Target, a secretion system C-terminal sorting domain-containing protein from a Cryomorphaceae bacterium (possibly one domain of it): MKADSLGCVVPRCQYVSLPEPEPKTSINLYPNPTHGSFYLQGLQGKTLSLRVYDASGQEVLYQESISEGEAIQLNEQPSGLYMLQLLERGEVLFRKKIVKH

Starting nanobody (VHH): QVQLVESGGGLVQPGGSLRLSCAASGFTFSNYNMAWFRQAPGKEREGVSWLFVYWELITYVDSVKDRFTISRHNANNTVYLQMNMLKPEDTAIYYCAAATEDRMGRNLDAYDYWGQGTQVTVSS

Predicted structure:
Amino acid sequence: MKADSLGCVVPRCQYVSLPEPEPKTSINLYPNPTHGSFYLQGLQGKTLSLRVYDASGQEVLYQESISEGEAIQLNEQPSGLYMLQLLERGEVLFRKKIVKH
Amino acid sequence: QVQLVESGGGLVQPGGSLRLSCAASGFTFSNYNMAWFRQAPGKEREGVSWLFVYWELITYVDSVKDRFTISRHNANNTVYLQMNMLKPEDTAIYYCAAATEDRMGRNLDAYDYWGQGTQVTVSS
Repeated sequence: MKADSLGCVVPRCQYVSLPEPEPKTSINLYPNPTHGSFYLQGLQGKTLSLRVYDASGQEVLYQESISEGEAIQLNEQPSGLYMLQLLERGEVLFRKKIVKH
Repeated sequence: QVQLVESGGGLVQPGGSLRLSCAASGFTFSNYNMAWFRQAPGKEREGVSWLFVYWELITYVDSVKDRFTISRHNANNTVYLQMNMLKPEDTAIYYCAAATEDRMGRNLDAYDYWGQGTQVTVSS
């Protein structure tokens, strides 16, 4: 059963992880919630770009190349929910919802 | 081949309601962001409502908030726009648009597929 918080009737608008042990993404984002700064761990030497969107779907941060352990700043953004994507050559490799206080 | 076909437009009095439909074919509908745009005579096409599938996010332009509702019915591959409390300012050609779920954005350039549009006219 897919959860539906978007007004979708059926089927749901979400993806479901496999039930068996499977490779997990090694990328972690912390802290979440954040007070403004957050970090990415486990980039494994990949050249990745970062995009962050606010709850209305507008892009609020773009960074073409991110470094392991780099502090990423949302300090100037209002408290709320944000959506992060990491991309390699335009392909989305990692997505995460961020709660900012 | 992706196709989007809008229907449900028409002439309605101020304060009335219409429901627009957008039937989609040629893709796995549940993996696409869907949006409604509109274009009034002499104006630029503007976004009206957005459904971002992966993020489970629905948003609206401020001028239609609380009057319009976007919804999606995956079983029949159709997106709807319920339009209530219609005003003359809502008169426009309404377009359905789609992009893969990885595409974020509210602007025209974030959407790859477009229907031909359906006319909505709000007049006495």

The site combines target strands bearing Y53, M83, Q85, V92 and R95 with a loop from A55 to Q58. The binder meets it through CDR2 and CDR3. Numbering is sequential along each chain and follows no antibody scheme.

None of these binders has been made or assayed, so structures and binding effects alike are computed. Each variant is compared with the parent sequence, the best design so far, and replacements carry forward only where stated.

## Variant 1: R106L

Binder R106 hydrogen-bonds to target S56 and rests against S56 and G57. What does R106L do?

Prediction: Predicted affinity decreases. No reliable pose emerges, but leucine's side chain cannot donate hydrogen bonds, a likely cost beside this loop.

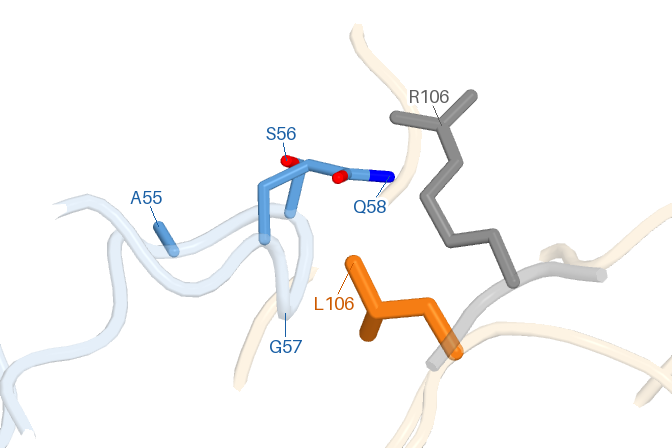
R106L, with the old side chain gray, the new one orange and target A55, S56, G57 and Q58 blue. Dashes in these pictures mark polar contacts in a single prediction; the text counts only contacts that most of the models share.

## Variant 2: Y54W, R106P

Binder Y54 lies against target R95, while R106 holds the S56 loop. How do Y54W and R106P fare together?

Prediction: The calculation strongly disfavors them and leaves the contacts uncertain. Proline removes arginine's donors and may distort CDR3, though the larger ring at 54 could also contribute.

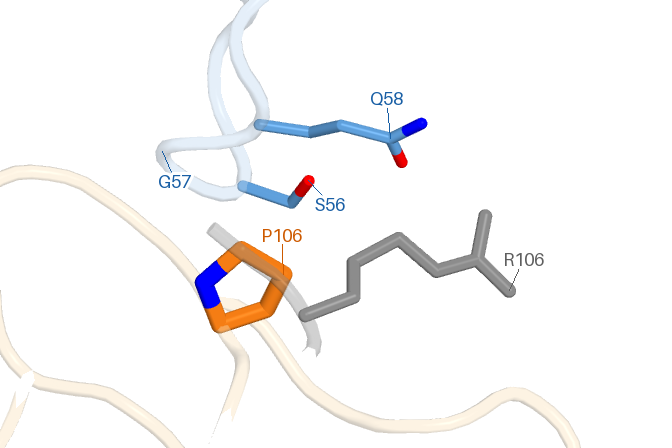
R106P beside target S56, G57 and Q58.

## Variant 3: W55L, D102E

Binder W55 covers target M83, L84 and R95 through K97. D102 contacts target Q85 and V92 and forms a salt bridge with R95. What follows from W55L and D102E?

Prediction: Predicted affinity is much lower, with no dependable placement. Leucine may cover too little surface, or glutamate may be too long.

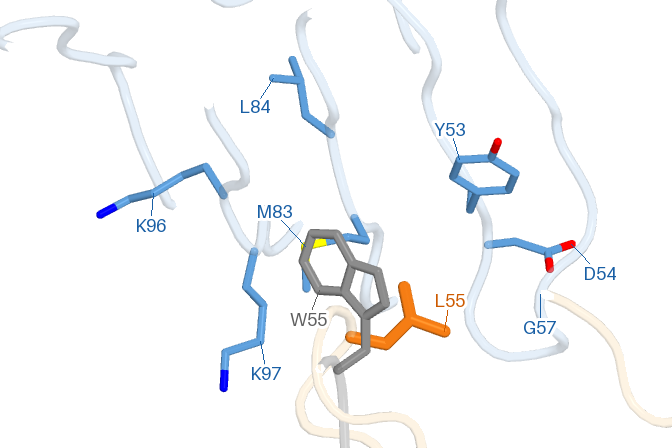
W55L near target M83, L84, K96 and K97.

## Variant 4: I58F, M104Y

Binder M104 leans on target Y53, and I58 has no steady partner. What happens with two new rings, I58F and M104Y?

Prediction: The modelled interface deteriorates sharply and its geometry becomes unclear. A rigid ring may fit less well than flexible methionine, but either replacement could be responsible.

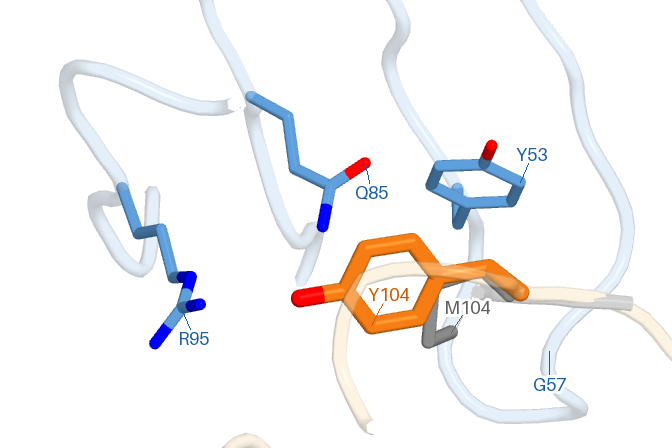
M104Y overlaid on the parent pose, with target Y53, G57, Q85 and R95.

## Variant 5: L57V

Binder L57 sits against target A55 and M83. Does the single carbon removed by L57V matter?

Prediction: Yes, it is predicted to be deleterious. The new contacts are unresolved, but valine probably lacks the reach for this hydrophobic patch.

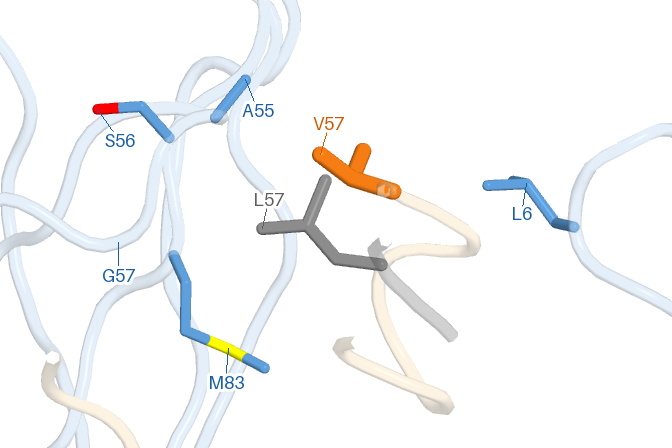
L57V near target A55, S56 and M83.

## Variant 6: V53E, I58L

Neither V53 nor I58 in CDR2 consistently touches the target. What do V53E and I58L change?

Prediction: The pair is predicted to be about neutral and is not kept. Neither new residue finds a steady partner, which may explain the tolerance, although the pose shifts and binder D102 loses its backbone hydrogen bond to target Q85.

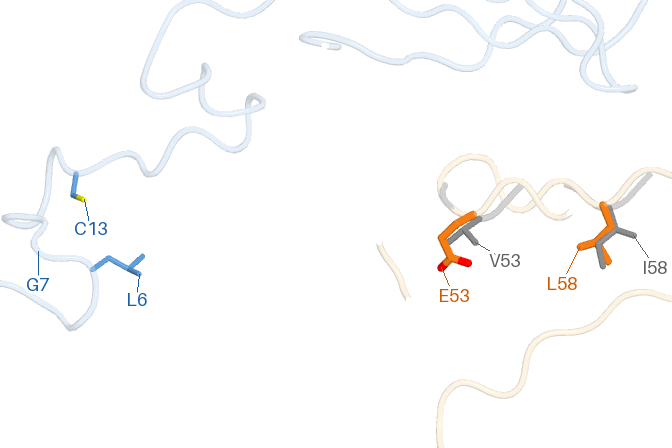
V53E and I58L with target L6, G7 and C13.

## Variant 7: D102F

Binder D102 sits among target Q85, V92 and R95. How does the hydrophobic replacement D102F compare?

Prediction: Predicted affinity decreases greatly, and the binder cannot be placed with confidence. The ring is plausibly too bulky or too nonpolar for this spot.

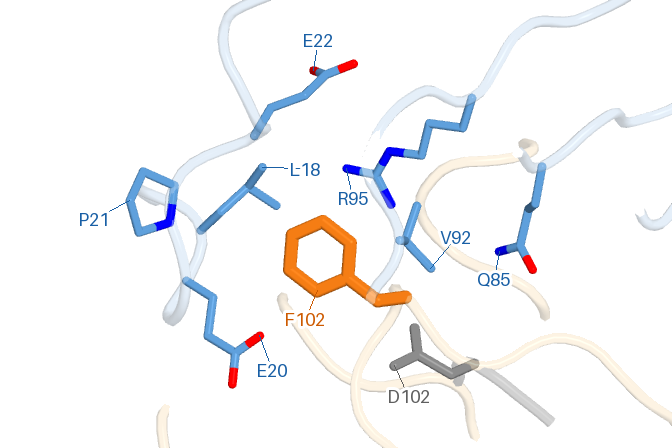
D102F near target Q85, V92 and R95.

## Variant 8: V53F, T59I, G105R

Binder T59 touches target S56, G105 grazes target G57, and V53 has no lasting contact. What about V53F, T59I and G105R together?

Prediction: The calculation disfavors them. With three changes and no trustworthy pose, the cause stays open.

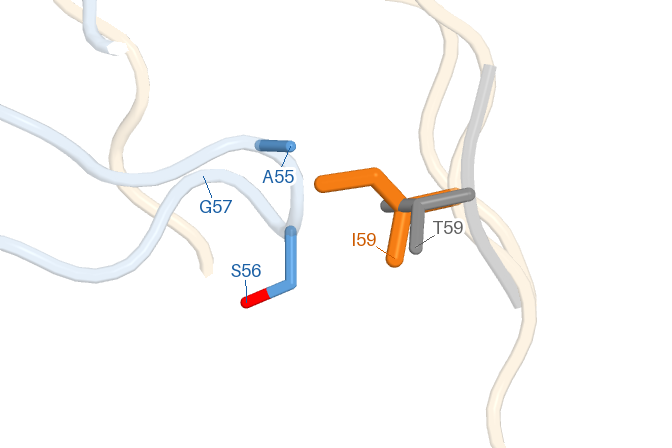
T59I overlaid on the parent pose, with target A55, S56 and G57.

## Variant 9: I58F, G105L

Binder I58 lacks a regular partner, and G105 only brushes target G57. What is the effect of I58F with G105L?

Prediction: Predicted affinity is far lower, and no clear pose forms. Leucine may crowd the target loop, but I58F, shared with variant 4, is also a suspect.

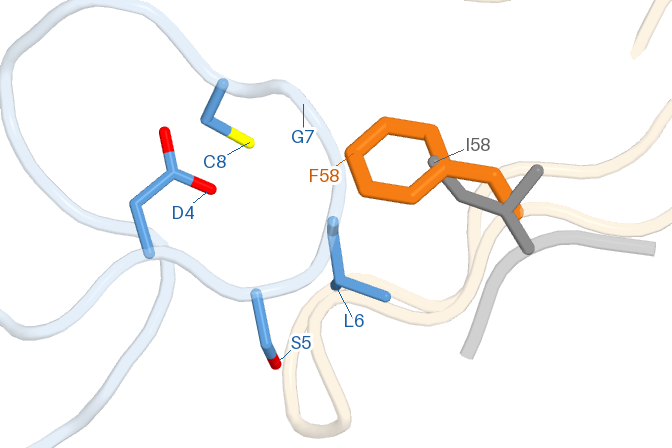
I58F overlaid on the parent pose, with target D4 through C8.

## Variant 10: S30D, Y54E

Binder Y54 rests on the positive target residue R95, while S30 in CDR1 makes no steady contact. How do two acids, S30D and Y54E, fare?

Prediction: They are predicted to be strongly deleterious. The contacts are uncertain, but added charge may be a poor substitute for a ring lying against arginine.

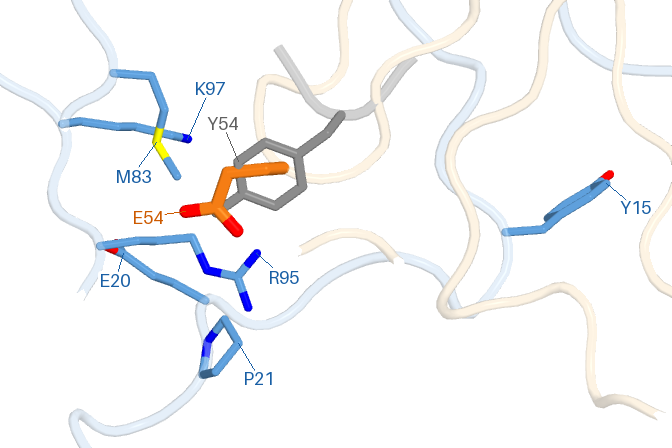
Y54E near target M83, R95 and K97.

## Variant 11: L57H, I58P

Binder L57 meets target A55 and M83, while its neighbor I58 has no stable contact. What do L57H and I58P bring?

Prediction: The modelled interface deteriorates severely, leaving no reliable arrangement. Histidine may be too polar for the patch, and proline may disturb the CDR2 backbone.

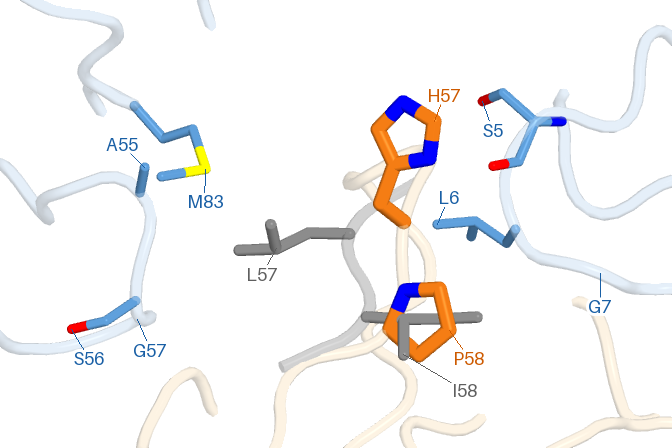
L57H and I58P overlaid on the parent pose, with target L6, A55 and M83.

## Variant 12: F52L

Binder F52 only skims target S56 and G57. What does F52L do?

Prediction: Predicted affinity decreases steeply, with the pose undetermined. Such light contacts do not explain this; perhaps the ring supports the binder's own loops.

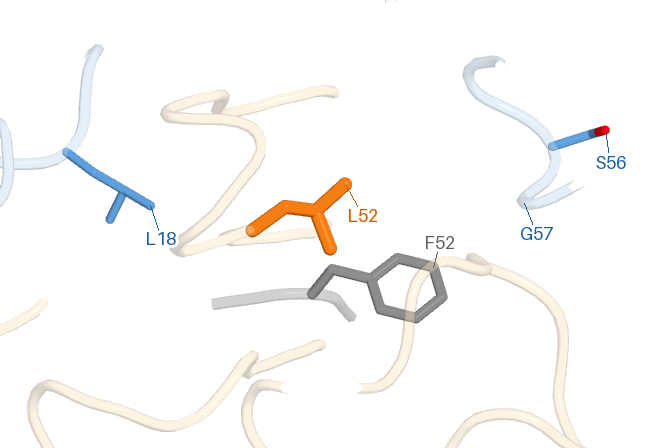
F52L with target L18, S56 and G57.

## Variant 13: E56N, E101R

Binder E101 forms a salt bridge with target R95, and E56 has no consistent partner. How do E56N and E101R compare with the parent sequence?

Prediction: Predicted affinity is lower. Repulsion between the two arginines is a reasonable guess, though the pose is uncertain and E56N may contribute.

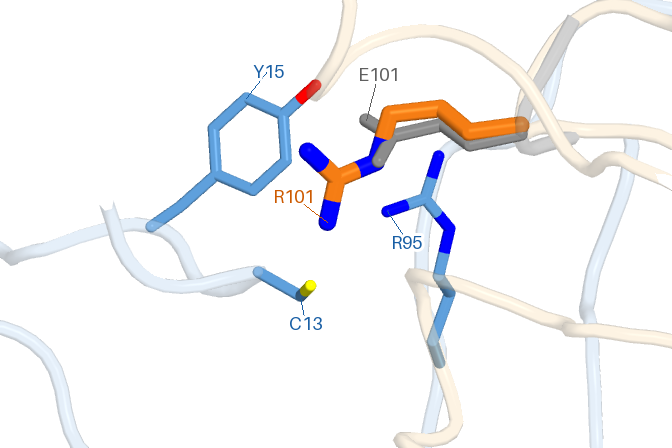
E101R overlaid on the parent pose, with target C13, Y15 and R95.

## Variant 14: E101P, D112S

In CDR3, E101 pairs with target R95, whereas D112 makes no steady contact. What follows from E101P and D112S?

Prediction: This pair is disfavored by the calculation and yields no convincing pose. Proline cannot form the salt bridge, which may account for part of the loss.

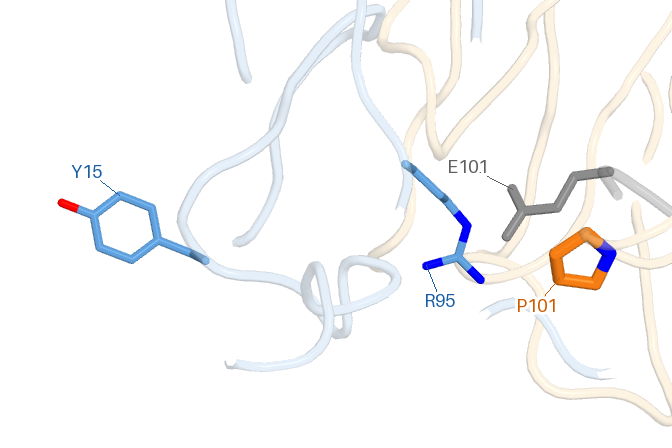
E101P with target Y15 and R95.

## Variant 15: A99V

Binder A99, near the start of CDR3, has no regular contact with the target. What does A99V do?

Prediction: Predicted affinity increases, and A99V joins the parent sequence. V99 has no steady partner either. The pose shifts, losing the D102 salt bridge to target R95, the W55 backbone bond to target K97 and an R106 hydrogen bond to target S56. These contacts do not explain the gain; valine may help shape CDR3.

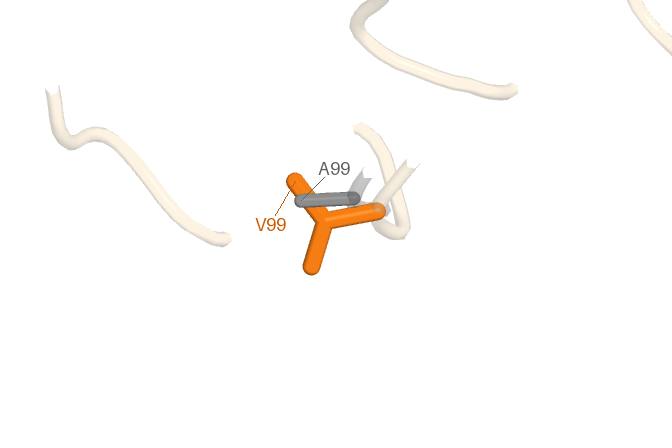
A99V, with no target residue close enough to draw.

## Variant 16: Y54R, D102N

Binder Y54 now touches target P19 and R95, and D102 touches target V92. What happens with Y54R and D102N?

Prediction: The combination is predicted to be highly deleterious, with contacts unresolved. Adding a positive charge and removing a negative one may be costly beside R95, as may losing the ring.

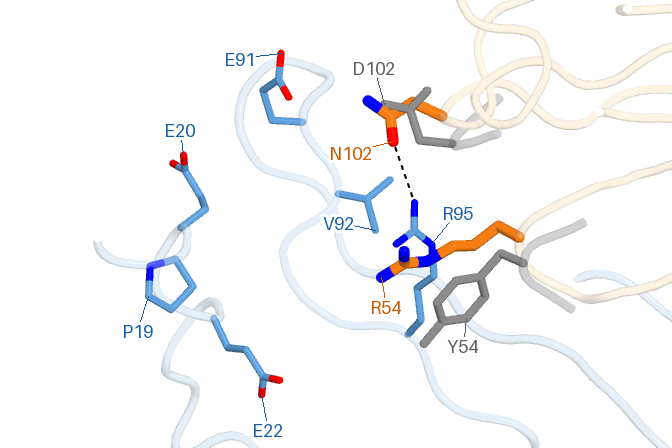
Y54R and D102N near target P19, V92 and R95.

## Variant 17: E56M

Binder E56 now grazes target L18. How does E56M fare?

Prediction: Predicted affinity is lower. In a shifted pose, M56 lies against target V16, S17 and L18, and binder R106 regains a hydrogen bond to target S56. The added contacts leave the decline unexplained.

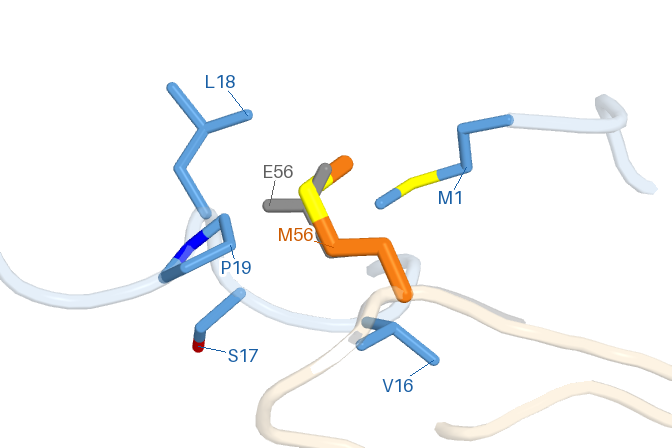
E56M with target V16, S17 and L18, the parent binder overlaid on the new pose.

## Variant 18: T59H, D102S

Binder T59 rests on target S56, and D102 on target V92. What do T59H and D102S bring?

Prediction: The modelled interface improves, and both carry forward. H59 and S102 keep those partners, and S102 adds a backbone hydrogen bond to target Q85. As the pose shifts, binder R106 trades packing against target Q58 for a hydrogen bond to it. Serine's small size may let the backbone settle closer, though neither replacement is tried alone.

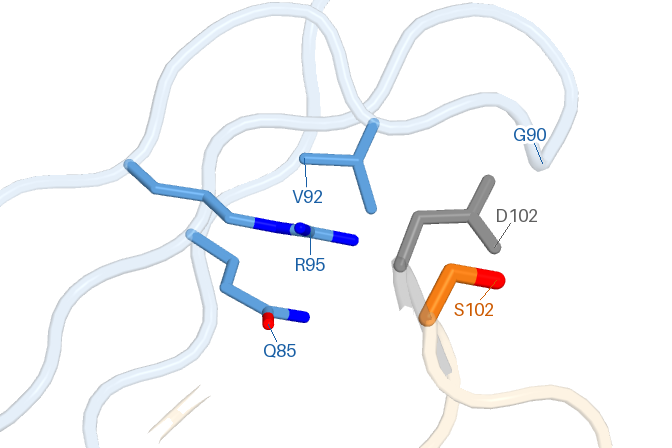
D102S near target Q85, G90, V92 and R95.

## Variant 19: T100D, E101D, A110V

Binder E101 pairs with target R95, while T100 and A110 lack steady partners. What is the effect of T100D, E101D and A110V?

Prediction: The calculation favors the trio, and all are kept. D101 retains the salt bridge and adds a backbone hydrogen bond to R95, while D100 and V110 remain without partners. The pose shifts, bringing binder M104 against target G57. The shorter acid may draw CDR3 closer, but its share of the gain is unknown.

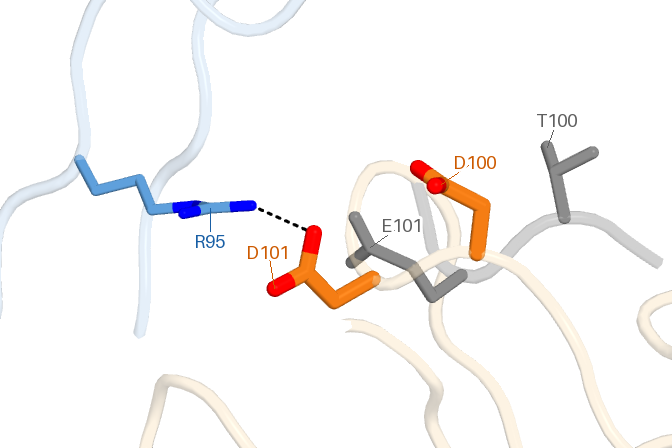
E101D and T100D with target R95.

## What the target asks of a binder

The best design carries T59H, A99V, T100D, E101D, D102S and A110V. Its predicted affinity is far higher than that of the start, and its interface is modelled with moderate confidence.

Final sequence: QVQLVESGGGLVQPGGSLRLSCAASGFTFSNYNMAWFRQAPGKEREGVSWLFVYWELIHYVDSVKDRFTISRHNANNTVYLQMNMLKPEDTAIYYCAAVDDSRMGRNLDVYDYWGQGTQVTVSS

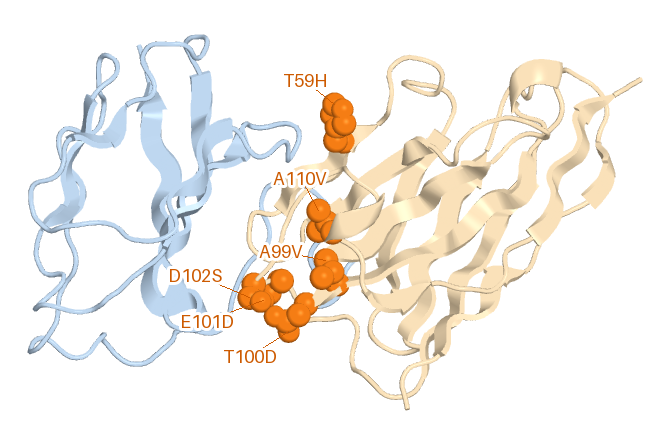
The final complex, with the target pale blue, the binder pale orange and side chains that differ from the start as orange spheres.

In CDR2, the predictions favor aromatic and hydrophobic side chains: F52 beside target G57, Y54 against R95, W55 across M83, Q85 and R95 through K97, and L57 reaching A55 and M83. Binder H59 adjoins target S56.

In CDR3, they favor an acid at 101 for target R95, a small polar residue at 102 by Q85, methionine at 104 against Y53, and arginine at 106 to hydrogen-bond with S56 and Q58. Valine at 99 is favored despite having no steady target contact.

Single replacements argue against shrinking binder F52 or L57, or placing methionine at 56, phenylalanine at 102 or leucine at 106. Less certainly, combined replacements argue against a charge at 54, arginine at 101, bulk at 105 and prolines in the contacting loops.